Fitting a minibinder to a basic site on a PPOX class oxidoreductase

This site on the PPOX class F420-dependent oxidoreductase from Dactylosporangium posed a mixed chemical problem. Lysines and arginines lay among nonpolar patches, so a binder had to cover greasy surface without leaving buried charges unpaired. The starting design was a 66-residue minibinder with two helices joined by a loop. All structures and binding changes here were computed, not measured.

Target sequence: MSTLDILGRRKQVSLTTFRKDGRPVATPVWHAIDGGQVLIVTEPGSGKVKRLRNSGRVVLAPCDIRGRVPAGAPTFEGTARLVEDPEGVARVRAAIARRYVSARFGYFVNRLLRRTNDSIGIVVTL

Starting binder, the initial lead: PSKAEILTFLFFLNVFLRNRRQAFRASLKARGIEDSDDGDDDEDRLSADFFEIYTLMDDILEEILA

Predicted starting complex, target first:
Amino acid sequence: MSTLDILGRRKQVSLTTFRKDGRPVATPVWHAIDGGQVLIVTEPGSGKVKRLRNSGRVVLAPCDIRGRVPAGAPTFEGTARLVEDPEGVARVRAAIARRYVSARFGYFVNRLLRRTNDSIGIVVTL
Amino acid sequence: PSKAEILTFLFFLNVFLRNRRQAFRASLKARGIEDSDDGDDDEDRLSADFFEIYTLMDDILEEILA
């Protein structure tokens, strides 16, 4: 079973990003497997985005909905790049929306309230 | 509760969470820690709590819209 198969079977994964001093920070995220890569959409002002601007080093692991990684769970190191151009963000967002009904629901709510969907994409190569 | 009642609740929950996040970020800015490790840690904690709620919402939506 490949790395991408293991991650693709999970509804969420733990994404570890690193502070400048090397301290790891793990947060749970929704993800989609596309084109052999792991796609994530997140808020522009989030801590994970700020950390990724310093370092593209990441670790992915399966987790529960609270982001807890069970003992002995496999971990996968990779490199992340930020996707900030409108076309790229739309592509990543669409991949997430295909997997998660609540993402589509949230976009619908924002449309009804005439709010924008401000997002940044994260593309992880393992 | 009916599907309509559930969807109405989830609509307002979505609005509430977005408003709560905006207020939280304004608080970090007002406290002068928006771009600090402490502010980032606080935001990561909030994001994890919201993630759990959004994921439960996804489970509910998948069930009632299936």

In trial 1, N14F+L61V was predicted to underperform the current lead by a wide margin. Binder N14, in helix 1, had rested against target V109, and L61, in helix 2, against target V101, S102 and F105. Both mutations changed side-chain size along the same helical stretch of the target, but no reliable pose emerged to show which was responsible.

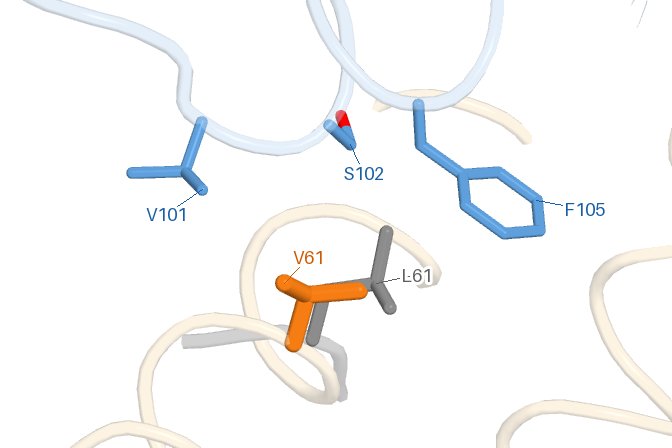
L61V beside target V101, S102 and F105, with the old side chain gray, the new one orange and target residues blue. Only one of the repeated predictions is pictured each time, with dashes for its possible hydrogen bonds; the text goes by what most predictions agree on, which may be fewer bonds.

Trial 2, D44F+D59W, seemed to hurt predicted binding badly. In helix 2, D44 had touched target T27 and formed a salt bridge with target R51, while D59 paired with target K11. The variant could not be placed with confidence. Bulky aromatics may have cost it both charge pairing and fit.

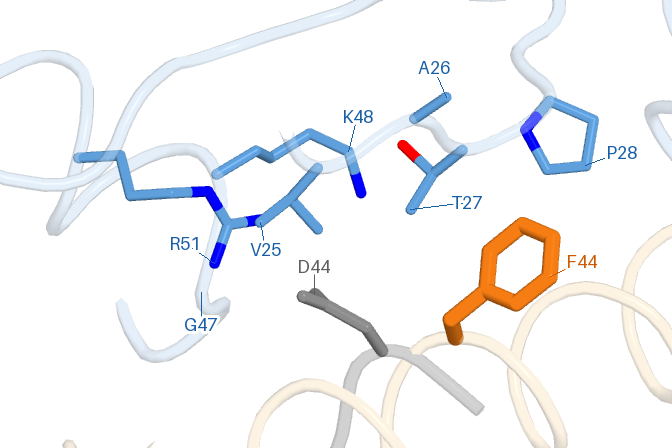
D44F with target V25, A26, T27, P28, G47, K48 and R51.

For trial 3, the calculation placed R25K+L61V far below the current lead. Binder position 25 traded contact with target G45 for a salt bridge to target E43. The shorter V61 kept target V101 but no longer reached S102 or F105, and binder N14 and Y54 lost contacts with that same helical stretch. Poorer coverage there was a plausible cause, although L61V was not tested alone.

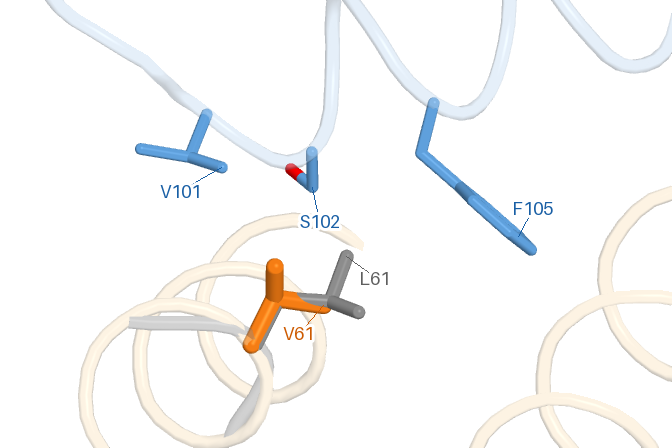
L61V with target V101, S102 and F105.

Trial 4, N14F+E34D, was expected to come out behind the current lead. Binder F14 reached target G106 as well as V109, but in the binder's loop, D34 lost the backbone hydrogen bond to target K50. Binder N19 also lost its hydrogen bond to target R115, while binder Q22 gained one. The new contacts apparently did not repay the losses.

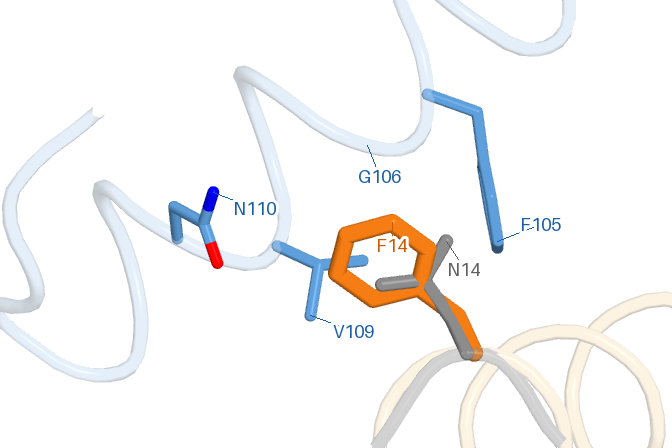
N14F with target F105, G106, V109 and N110.

In trial 5, R25Y+M57K strongly disfavored modelled binding. Binder R25 had lain against target G45, and M57 against target S102. Adding a lysine to a helix facing so basic a surface may have been costly, but without a trustworthy pose that remained a guess.

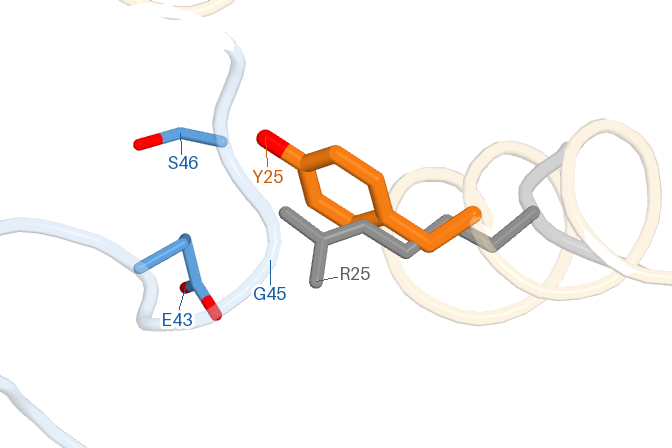
R25Y with target E43, G45 and S46.

The trial 6 variant, R18Y+D59E, was predicted to associate about as readily as the current lead. Binder Y18 still touched target R115, now without like-charge repulsion, but gave up hydrogen bonds to target N110 and the T116 backbone. Binder E59 lost the salt bridge to target K11. Relief and loss may have cancelled, and the starting design stayed.

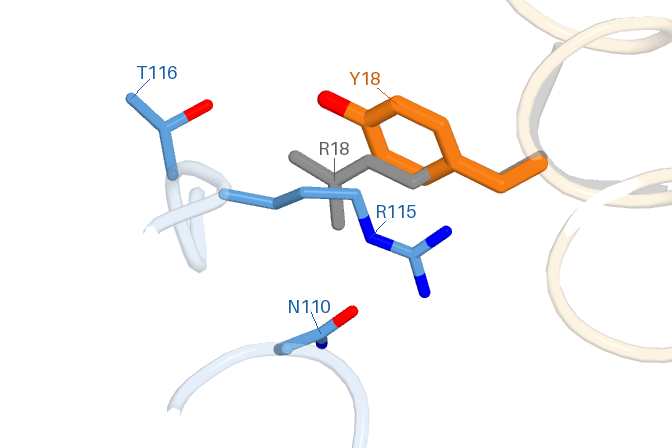
R18Y with target N110, R115 and T116.

In trial 7, F51L+M57Q was predicted to outbind the current lead. In helix 2, the smaller L51 kept target Q12, P28, V29 and W30 while letting go of I65. Binder Q57 hydrogen-bonded to target S102, which methionine had merely touched, as D58 gave up its bond to that side chain. Binder T55 gained a hydrogen bond to target Q12. Either mutation could have helped, and both were carried forward.

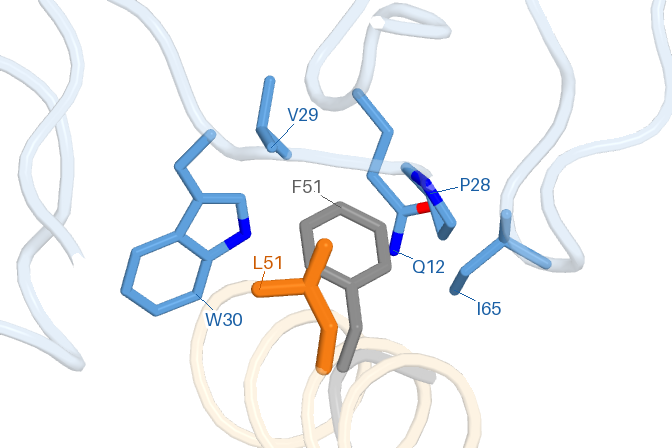
F51L with target Q12, P28, V29, W30 and I65.

Trial 8, L51Q+Y54S, appeared very damaging to computed binding. Binder Q51 lost target Q12, and S54 still touched target W30 but lost the backbone hydrogen bond with target S102. The bond from binder Q57 to that serine went too. Removing the large ring may have loosened this region, though the glutamine could have contributed.

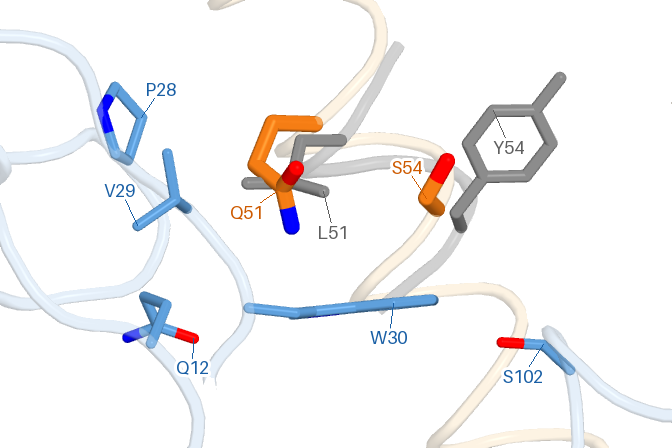
L51Q+Y54S with target Q12, P28, V29, W30 and S102.

The prediction for trial 9 put L7Y+D58N level with the current lead, and neither mutation was kept. Binder position 7 only grazed target F105 with either side chain. Binder N58 lost the salt bridge to target K11 but retained hydrogen bonds to the backbone of target V101 and S102, suggesting that the charge at 58 was dispensable.

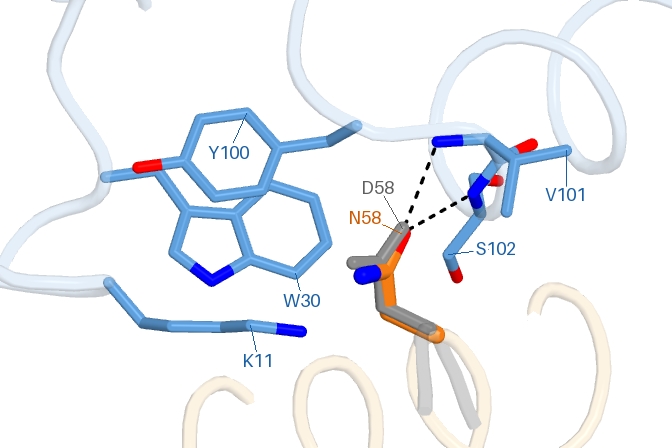
D58N with target K11, W30, Y100, V101 and S102.

Trial 10, N19E+D58F, was expected to finish far behind the current lead. Binder position 19 remained at the fringe of target R115. Binder F58 lay against target K11, Y100 and V101, but could form neither the salt bridge nor the backbone hydrogen bonds of aspartate. Binder Q57 and E62 also lost polar contacts. Set beside D58N, this pointed to the backbone bonds, without clearing N19E.

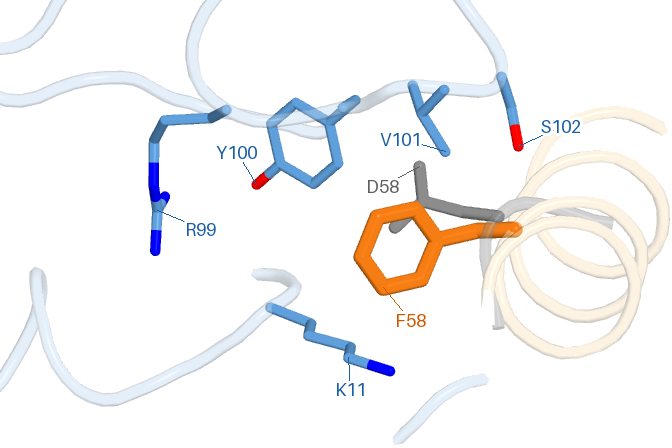
D58F with target K11, R99, Y100, V101 and S102.

In trial 11, L10P+A48L weighed heavily against predicted binding. Binder L10 had contacted target F105, and A48 target P28. No dependable pose resulted. Proline could have disrupted helix 1, since it lacks a backbone amide hydrogen, and leucine could have crowded a space suited to alanine.

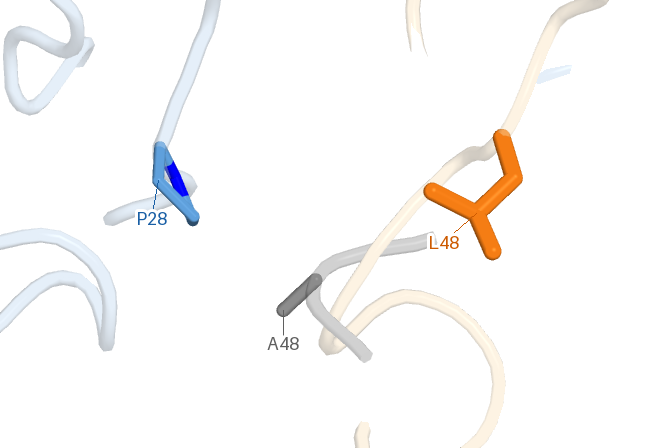
A48L beside target P28, with the variant laid onto the earlier design's pose.

The trial 12 variant, D37E+D42A, was modelled as associating more readily than the current lead. Early in helix 2, D37 had touched target R19 and formed a salt bridge with R23. The longer glutamate paired with both of these strand arginines. Binder position 42 had no persistent target contact either way, though alanine may have steadied the helix. Both mutations were kept.

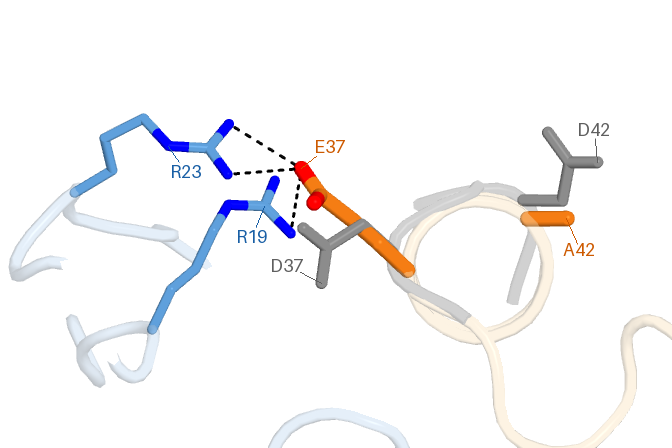
D37E+D42A with target R19 and R23.

In trial 13, L10F+R25Y was predicted to outperform the current lead. Binder F10 stayed on target F105, now ring against ring, while Y25 exchanged a salt bridge with target E43 for contact with target G45. Elsewhere, binder E43 gained a hydrogen bond to the target G47 backbone, and binder R18 lost one to target N110. Improved packing may have explained the gain, and both mutations were carried forward. This also cast suspicion on M57K in trial 5, although the background differed.

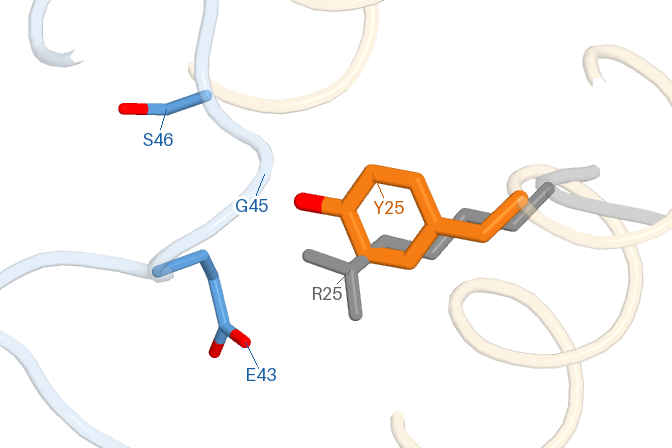
R25Y with target E43, G45 and S46.

Trial 14, F11Y+E52Y, seemed neutral for predicted binding and was not kept. Binder Y11 reached target L112 in addition to V109. Binder Y52 stayed against target loop residues I65 and R66 but lost the salt bridge to R66. Extra packing may have offset the missing charge pair.

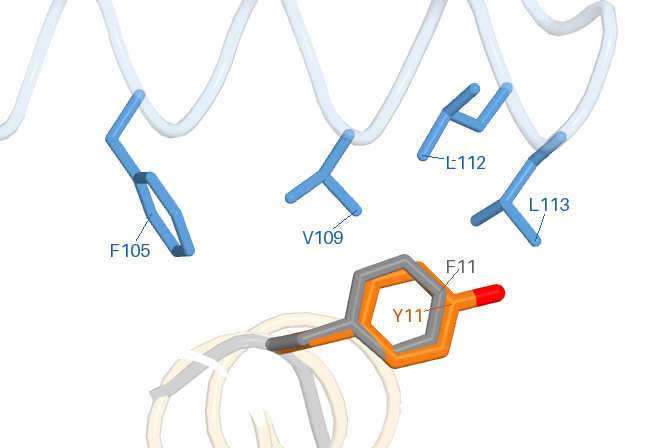
F11Y with target F105, V109, L112 and L113.

In trial 15, the calculation placed R18Y+L51N alongside the current lead, which stayed unchanged. Binder Y18 kept target R115 and the hydrogen bond to the T116 backbone, shedding the repulsion and the contact with target N110. Binder N51 left target V29 and W30 but still touched P28 and hydrogen-bonded to Q12, which perhaps compensated.

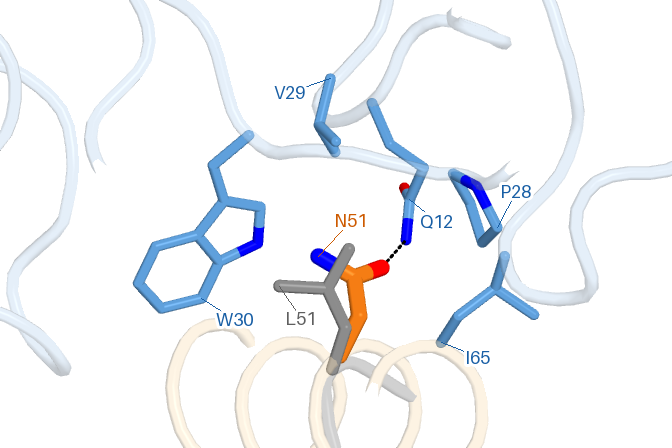
L51N with target Q12, P28, V29, W30 and I65.

Trial 16, D40M+L51N, was expected to come out even with the current lead and was not adopted. Binder M40 lay against target G47 and K50 without aspartate's salt bridge, a loss possibly cushioned by binder D35 pairing with the same lysine. Binder N51 again hydrogen-bonded to target Q12, this time losing P28 as well as V29 and W30.

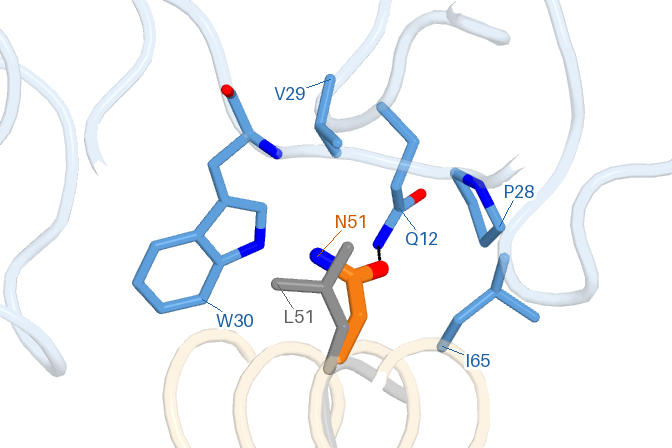
L51N with target Q12, P28, V29, W30 and I65.

The best design overall was the trial 13 variant, which carried L10F+R25Y+D37E+D42A+F51L+M57Q. It had a confidently modelled interface and ranked far above the start in predicted binding.

Final binder: PSKAEILTFFFFLNVFLRNRRQAFYASLKARGIEDSEDGDDAEDRLSADFLEIYTLQDDILEEILA

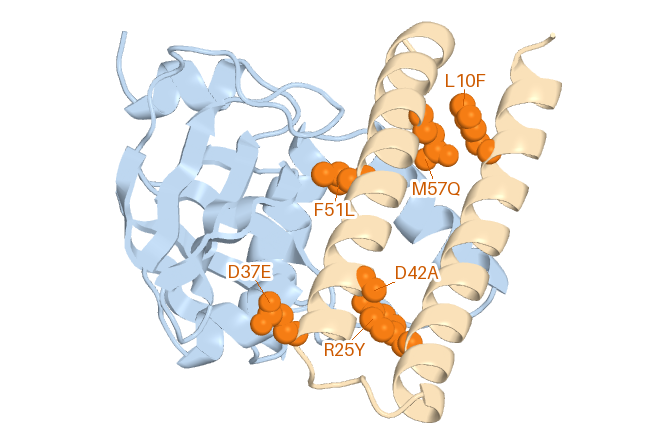
The whole final complex, with the target pale blue, the binder pale orange and side chains that differ from the start as orange spheres.

The predictions favored a binder that met the target's basic residues with acids. Binder E37 reached target R19 and R23, D44 paired with target R51, and D35 and D40 shared target K50. Some of the charge looked expendable, since variants lacking the acid at binder position 40, 52 or 58 held level. Along the target's helical stretch from V101 to V109, the favored binder offered sizeable nonpolar side chains at 10, 11 and 61, with hydrogen-bonding groups beside them: glutamine at 57 and aspartate or asparagine at 58. It also placed Y25 on target G45, the small A48 on target P28 and Y54 on target W30. Leucine suited binder position 51, where asparagine bonded to target Q12 was tolerated too.

The predictions argued against shrinking binder residue 54 or 61, placing aromatics at 14, 44, 58 or 59, and using lysine at 57, proline at 10 or leucine at 48. Every mutation came paired with another, so each of these preferences remained an inference.